# Fitting a nanobody to an archaeal exosome protein

This site on an archaeal exosome protein poses a mixed chemical problem. A tryptophan ring offers a broad surface for nonpolar packing, but around it lie acidic and basic side chains and a loop's polar backbone. A binder has to cover the ring while giving partners to the polar groups it shields from water.

Target sequence: MGVHGGEWRVHASAVDDIQVIEDSLAWLSGDITSVSTQKDKSALGAPMFTIISKMTAKQSIFSLGRLQSESVKQILDSGLESRIDEDKFLHLRIDLDALCRGEGEISVDKNAMVAKGRFKLEVYPGQSVNEVAMGIFEDLRDK

Starting nanobody: QVQLVESGGGLVQPGRSLRLSCAASGYTIRNDLIAWYRQAPGKQRELVASIFPRGSTYYADSVKGRFTISRDNGKNTVYLQMNSLKPEDTAVYYCNVIGKGYWGQGTQVTVSS

Folding the sequences together gives this model.
């Protein structure tokens, strides 16, 4: 499968529509029970929310399949090395407004609200991290 | 075999209401994001409204406040209540299971004097 698992995470405030975000992450992960919401306070005491969907390996591949074809192509064209950290996590940013409309669109706007994806890559001895990640996205493109 | 059947369209005067239904068979839509799209002659199909499995909704700006999407999972059906209809709402309306490629045949809505 190329991944051990993953998560989507949204940081939101009291002015955001928390239920819409929860519902969109449930849809994105394909598992309604995977979504949890943690309520915290900012340094100034305002309510803050962290909405998280944790996924198994199977759910992670399913969830990546919700990315738009244009976004998969954009990722492949730009390369994956800049999106993978030293602990072998693949990082993605999905535009939150688009997600709340049911669209899995990769965001390149640093100021946009996003759902942040983090996926632990399954890399065996002798494999390149980049080759594993490329294989996942090539499979998504070819599907 | 999966089938989506839209119904409830018709010819109405401006300011009137219609209620569209999308009944699914051969596939249970309870866990799916369902959308209504519309297409006027010579125009691209556009998203009108959608409803997530857990009930959250989206509306295009042009219909917000006038249209209401809802679902009845017991009847495997999604509805679009269309109030204060305008000539600009004239189109064929389609329902769609997002991500699955399932589309209905469409139902015509015509709003004219």
């Amino acid at each position: 499968m190329g991944v051990h698992g993953g998560e989507w995470r949204v940081h939101a405030s009291a002015v955001d529509d928390i239920q819409v975000i929860e519902d969109s992450l449930a849809w994105l992960s394909g598992d309604i029970t995977s979504v949890s919401t943690q309520k915290d306070k900012s340094a100034l005491g305002a309510p803050m929310f962290t909405i998280i969907s944790k996924m198994t390996a199977k759910q992670s591949i399913f969830s990546l399949g919700r990315l738009q074809s244009e976004s998969v192509k954009q990722i492949l064209d730009s390369g994956l090395e800049s999106r993978i950290d030293e602990d072998k996590f693949l990082h993605l940013r999905i535009d939150l407004d688009a997600l709340c409309r049911g669209e899995g669109e990769i965001s390149v706007d640093k100021n946009a609200m996003v759902a942040k994806g983090r996926f632990k890559l399954e890399v065996y001895p002798g494999q390149s991290v980049n080759e594993v990640a490329m294989g996942i996205f090539e499979d998504l493109r070819d599907k | 075999q999966v089938q989506l059947v839209e119904s409830g369209g018709g010819l109405v005067q401006p300011g009137r209401s219609l209620r569209l239904s999308c009944a699914a068979s051969g596939y249970t839509i309870r866990n799916d994001l369902i959308a209504w799209y519309r297409q006027a002659p010579g125009k691209q199909r556009e998203l009108v409204a959608s409803i997530f499995p857990r009930g959250s909704t989206y509306y295009a700006d042009s219909v917000k406040g006038r249209f209401t999407i809802s679902r009845d999972n017991g009847k495997n059906t999604v509805y679009l209540q269309m109030n204060s209809l305008k000539p600009e709402d004239t189109a064929v309306y389609y329902c769609n299971v997002i991500g699955k490629g399932y589309w209905g045949q469409g139902t015509q809505v015509t709003v004219s004097s």

Numbering is sequential along each chain and follows no antibody scheme. Initially, the binder's Leu33 in CDR1 rests on target Trp27 and Gly102. In CDR2, Phe52 covers target Asp23, Ser24, Trp27 and Cys100, Arg54 and Ser56 make polar bonds to target Asp23, and Tyr58 lies against target Arg101.

All structures and binding outcomes here are computed, not measured.

## Variant 1

Q: Which better describes the prediction for D32S/L33F/I98H: a stronger binder than the starting design, or a weaker one?

A: A far weaker one. Beforehand, binder Leu33 sits on target Trp27 and Gly102, Ile98 in CDR3 grazes them, and Asp32 in CDR1 has no stable partner. The variant cannot be placed reliably, so contacts cannot identify a culprit. The starting design stays.

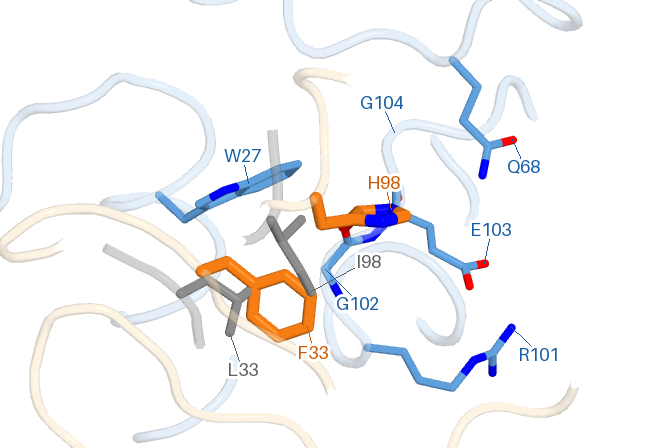
I98H and L33F near target Trp27 and Gly102, with old side chains gray, new ones orange and target residues blue. These views use one predicted model apiece and draw its polar contacts as dashes; only those that persist from model to model count as bonds in the text.

## Variant 2

Q: Is I34M/I98H/G99A predicted to bind more strongly than the starting design?

A: Yes, more strongly. In CDR3, His98 packs against target Trp27 and hydrogen-bonds to the backbone of target Gly102, where isoleucine only brushed both. Binder Ala99 just reaches target Arg66, while position 34 in CDR1 remains out of steady contact. A polar ring plausibly suits this meeting of tryptophan and backbone, though histidine's contribution is not isolated. All three substitutions carry forward.

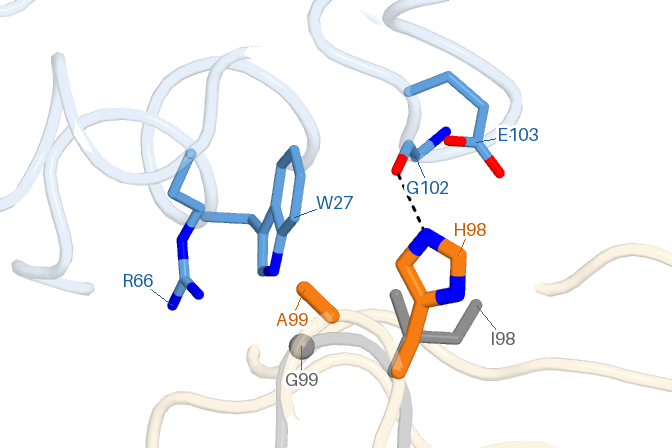
I98H and G99A beside target Trp27, Arg66 and Gly102.

## Variant 3

Q: What is F52Y/S56N expected to do to the interaction with the target?

A: Loosen it greatly. In CDR2, Phe52 lies across the target's Asp23, Ser24, Trp27, Cys100 and Gly102, and Ser56 bonds to target Asp23 through both backbone and side chain. Larger replacements may crowd this fit, but no dependable pose shows it. Neither is kept.

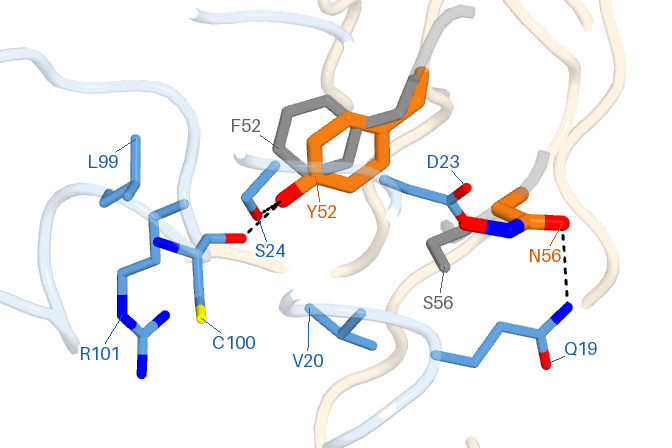
F52Y and S56N with target Val20, Asp23, Ser24 and Cys100.

## Variant 4

Q: Assume L33P/H98I is introduced. Is binding predicted to drop?

A: No, it is predicted to stay about level. Binder Pro33 keeps leucine's partners, while Ile98 trades histidine's contacts for packing against target Gly102 and Glu103. Binder Leu47 and Ser50 pick up target Arg101, but binder Pro53 and Arg54 lose target Trp27 and Ala26, respectively. Gains and losses may cancel, and the best design so far stands.

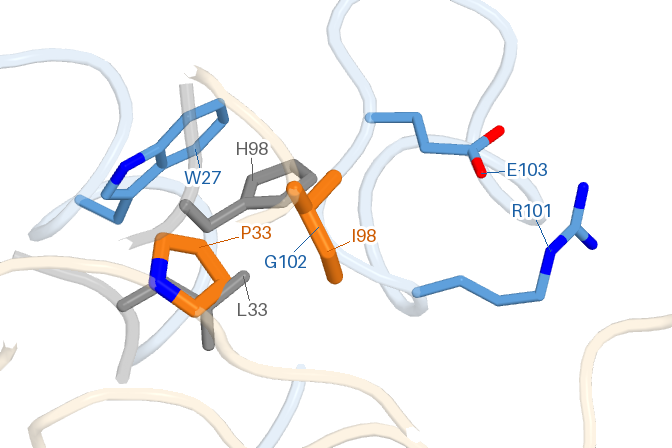
H98I and L33P near target Trp27, Gly102 and Glu103.

## Variant 5

Q: Is N31D/P53I/R54E modelled as a stronger binder than the best design so far, or a weaker one?

A: A much weaker one, with no trustworthy pose. Previously, binder Asn31 skims target Arg66, Pro53 rests on target Trp27, and Arg54 forms a salt bridge with target Asp23. Glutamate would turn that attraction into repulsion, a plausible cause although the other changes may contribute. The set is discarded.

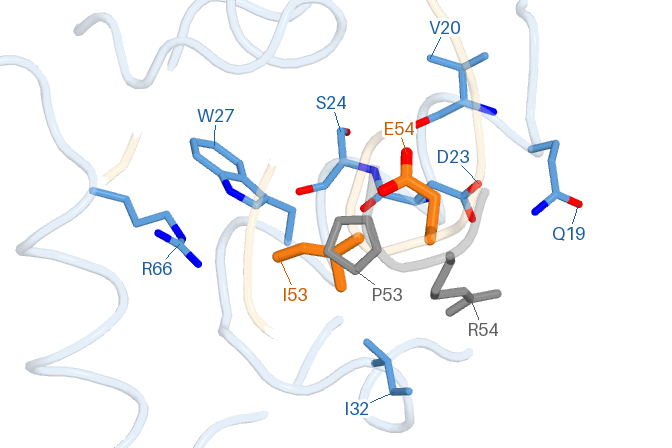
R54E and P53I laid onto the earlier design's pose, by target Asp23, Trp27 and Ile32.

## Variant 6

Q: Is D32S/L33F a stronger predicted binder than the best design so far?

A: No, far weaker. These CDR1 changes replace Asp32, which lightly touches target Arg66, and Leu33, seated on target Trp27 and Gly102. As in variant 1, no reliable arrangement emerges, and the two substitutions cannot be judged separately. The pair is dropped.

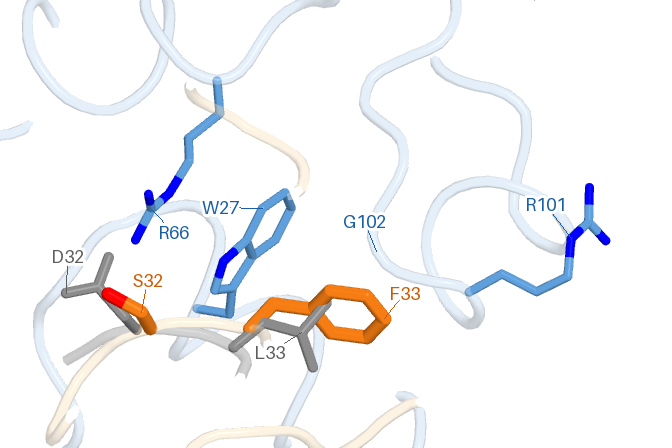
L33F and D32S alongside target Trp27, Arg66 and Gly102.

## Variant 7

Q: What does N31D/L33F/S50G do to the predicted interaction?

A: It tightens it greatly. Binder Phe33 retains target Trp27 and Gly102 and also reaches Arg101. The backbone of binder Asp31 bonds to target Arg66, although its charge sits near the target's own Asp31. Binder Asp32 gains a hydrogen bond to target Trp27, and framework Leu47 meets target Arg101.

Binder position 50 has no steady target contact before or after. Glycine there might make room for the larger ring, but this is not tested alone. All three substitutions are adopted.

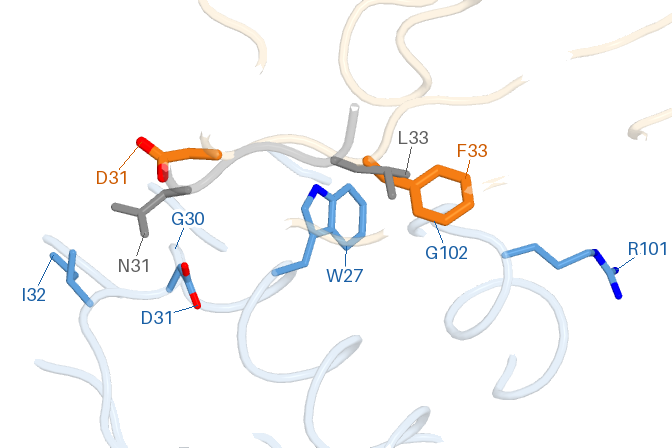
L33F and N31D with the target's Trp27, Asp31 and Arg101.

## Variant 8

Q: Suppose F33D/F52R/G55I is made. Is binding predicted to fall?

A: Yes, sharply. Both binder phenylalanines around target Trp27 become charged, and binder Gly55, at the edge of target Asp23, gains a branched side chain. Lost aromatic packing is a reasonable inference, although no pose is secure enough to check. Nothing carries forward.

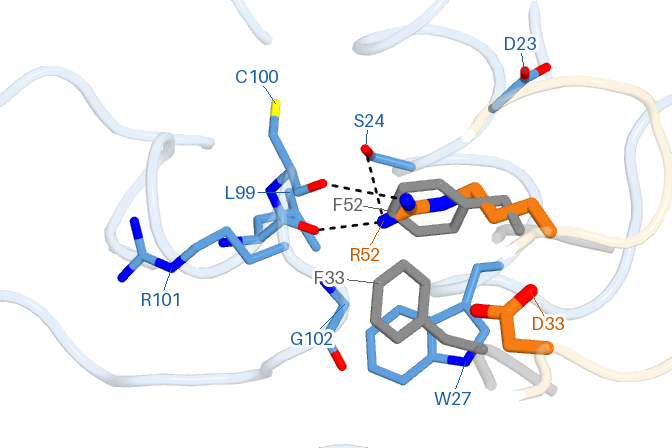
F52R and F33D near target Asp23, Trp27 and Cys100.

## Variant 9

Q: Which is expected of D31N/F33L/H98I: stronger binding than the best design so far, or weaker?

A: Far weaker. Binder Asn31 loses the backbone bond to target Arg66, Leu33 falls short of target Arg101, and Ile98 cannot make histidine's current hydrogen bond to target Glu103. Binder Asp32 and Leu47 lose their contacts too. New bonds from binder Arg54 and Tyr58 to the target backbone apparently do not compensate, and these reversions are rejected.

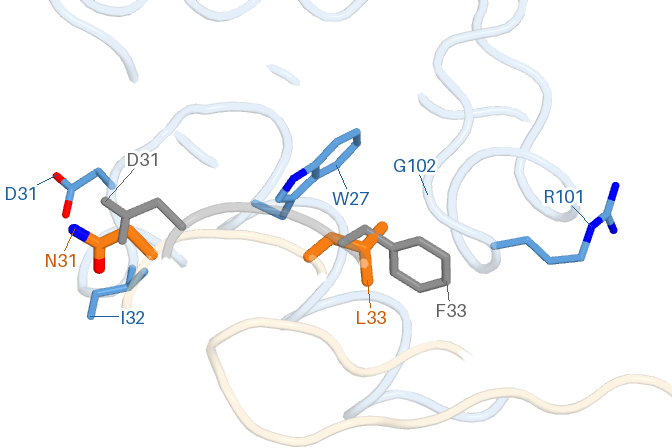
F33L and D31N beside target Trp27, Ile32 and Arg101.

## Variant 10

Q: Is D31N/A99N computed to bind more strongly than the best design so far?

A: No, about equally, so it is not adopted. Binder Asn31 keeps the backbone bond to target Arg66, and Asn99, like alanine, makes only glancing contacts. Binder Asp32 loses its bond to target Trp27 at little apparent cost. This hints that variant 9 suffers mainly from its changes at 33 or 98.

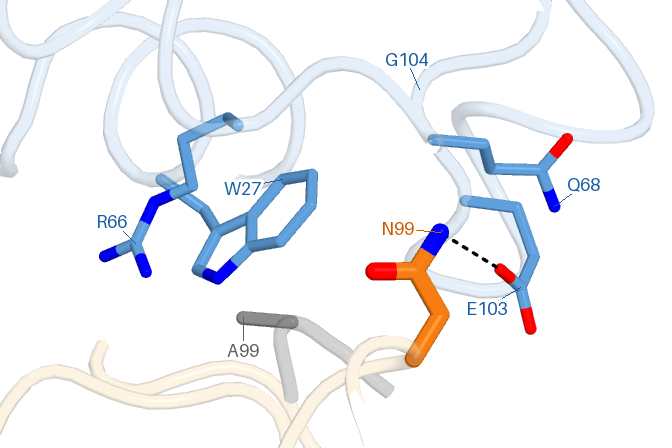
A99N among target Arg66, Gln68, Glu103 and Gly104.

## Variant 11

Q: How is D32S/G55L/Y58F predicted to affect the interaction?

A: It loosens it substantially. Binder Ser32 gives up aspartate's salt bridge to target Arg66 and hydrogen bond to target Trp27. In CDR2, Leu55 still only grazes target Asp23, and Phe58 keeps target Arg101. The lost bonds are the visible change, but losing glycine's backbone freedom or tyrosine's hydroxyl could also matter. The variant is set aside.

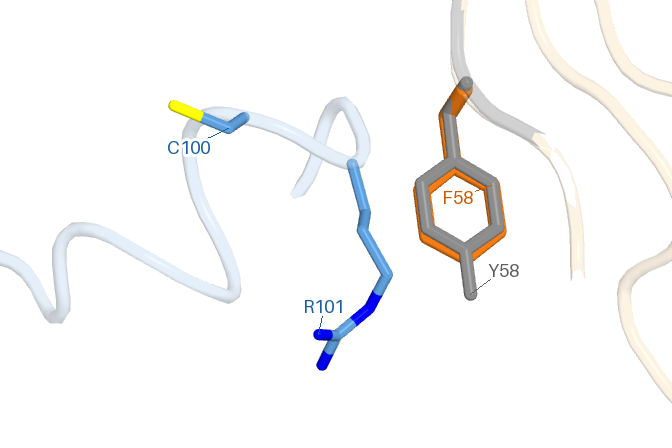
Y58F next to target Cys100 and Arg101.

## Variant 12

Q: Assume D32S/K100E is introduced. Is binding predicted to drop?

A: No, it is predicted to rise. Binder Ser32 sacrifices the same bonds as in variant 11, shifting suspicion there toward G55L or Y58F. Glu100 in CDR3, like the lysine it replaces, has no steady partner, but binder His98 gains a bond to the backbone of target Arg101. The loop may settle differently, since the substituted residues' own contacts do not explain the gain. Both substitutions are kept.

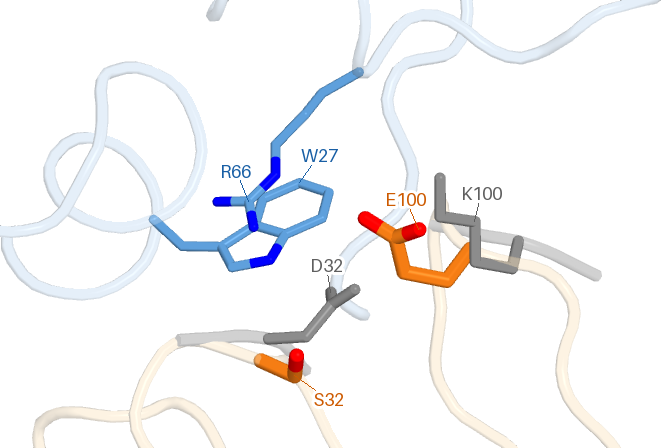
D32S and K100E with target Trp27 and Arg66.

## Variant 13

Q: Is R54V/S56P a stronger predicted binder than the best design so far, or a weaker one?

A: A far weaker one. Binder Arg54 and Ser56 both lean on target Asp23. Valine is short and uncharged, and proline has neither a hydroxyl nor a backbone NH to offer a carboxylate. That probably undoes the grip, though the variant has no settled pose. Neither change stays.

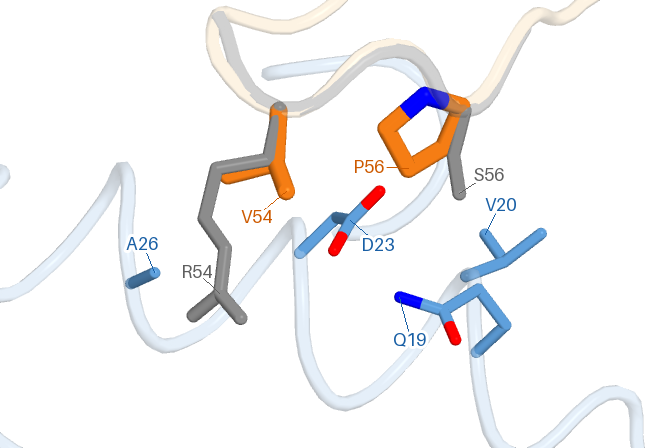
S56P and R54V superimposed on the earlier design's pose, near target Val20 and Asp23.

## Variant 14

Q: Is D31L/P53I expected to bind more strongly than the best design so far?

A: No, much more weakly. Binder Leu31 loses the backbone bond to target Arg66, Ile53 contacts target Ile32 instead of Trp27, and His98 loses its bond to target Arg101. Leucine has the same backbone groups as aspartate, so the loops have probably shifted. The pair is discarded.

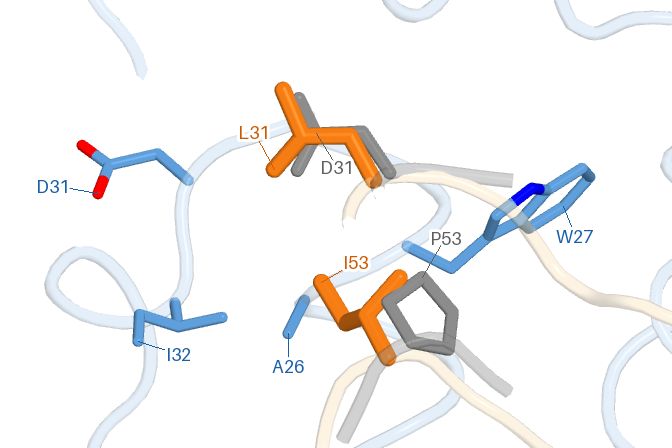
D31L and P53I by the target's Trp27, Asp31 and Ile32.

## Variant 15

Q: What does F52M/P53T/S56D do to the modelled interaction?

A: It loosens it severely, leaving no credible pose. CDR2 loses the Phe52 and Pro53 rings that rest on target Trp27, and Asp56 would put negative charge where serine bonds to target Asp23. Poorer packing and repulsion are both plausible causes. None of the changes is retained.

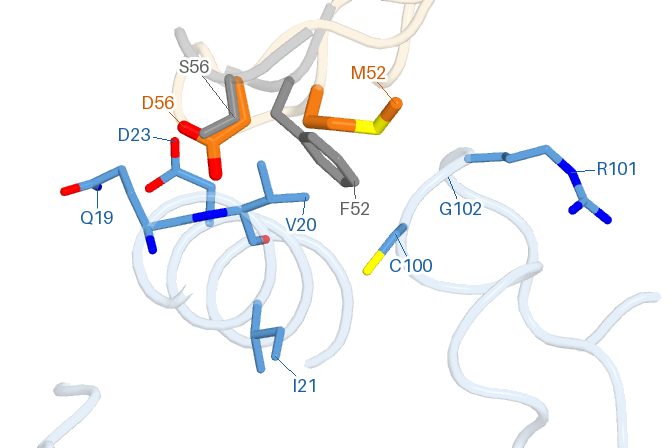
F52M and S56D placed on the earlier design's pose, with target Val20, Asp23 and Cys100.

## Variant 16

Q: If F33P/H98I is introduced, is binding predicted to drop?

A: Yes, steeply, and the complex cannot be modelled with confidence. The binder loses Phe33's broad ring and His98's bonds to the backbone of target Arg101 and Gly102. Proline and isoleucine are tolerated here in variant 4, which suggests that the later design depends more on these positions. The variant is rejected.

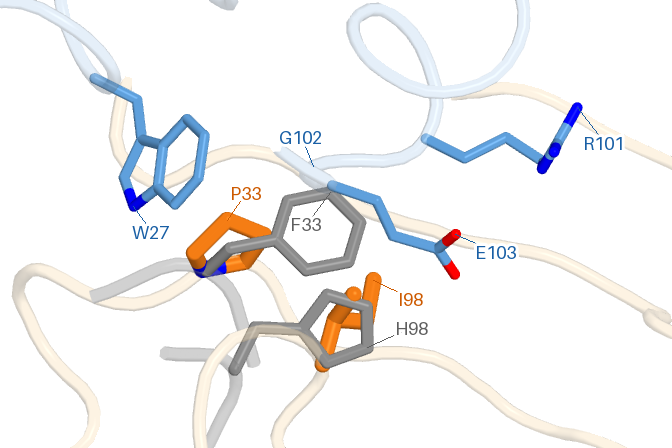
H98I and F33P near target Trp27, Arg101, Gly102 and Glu103.

## What this target wants

The best design overall is variant 12, predicted to bind far more strongly than the start. It carries N31D/D32S/L33F/I34M/S50G/I98H/G99A/K100E.

Final sequence: QVQLVESGGGLVQPGRSLRLSCAASGYTIRDSFMAWYRQAPGKQRELVAGIFPRGSTYYADSVKGRFTISRDNGKNTVYLQMNSLKPEDTAVYYCNVHAEGYWGQGTQVTVSS

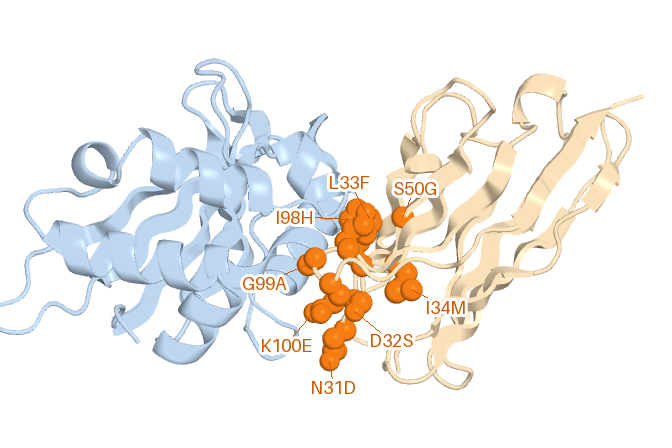
The whole final complex, with the target pale blue, the binder pale orange and side chains that differ from the start as orange spheres.

The predictions favor rings around target Trp27, supplied by binder Phe33, Phe52 and Pro53, with binder Leu47 and Tyr58 packing against target Arg101. They also favor well-placed polar partners: a small donor, Ser56, beside Arg54 at target Asp23, and His98 for the backbone of target Arg101 and Gly102. Target Arg66 meets binder Ala99 and the backbone of binder position 31, where aspartate or asparagine can serve.

The predictions disfavor combinations that put charge on the aromatic patch, bring acids toward target Asp23 or remove its hydrogen-bond donors. Every variant altering binder positions 52 to 56 fares far worse, though always with several changes at once. Context also matters: Ser32 and Phe33 do poorly together in variants 1 and 6, yet both belong to the design the predictions favor most.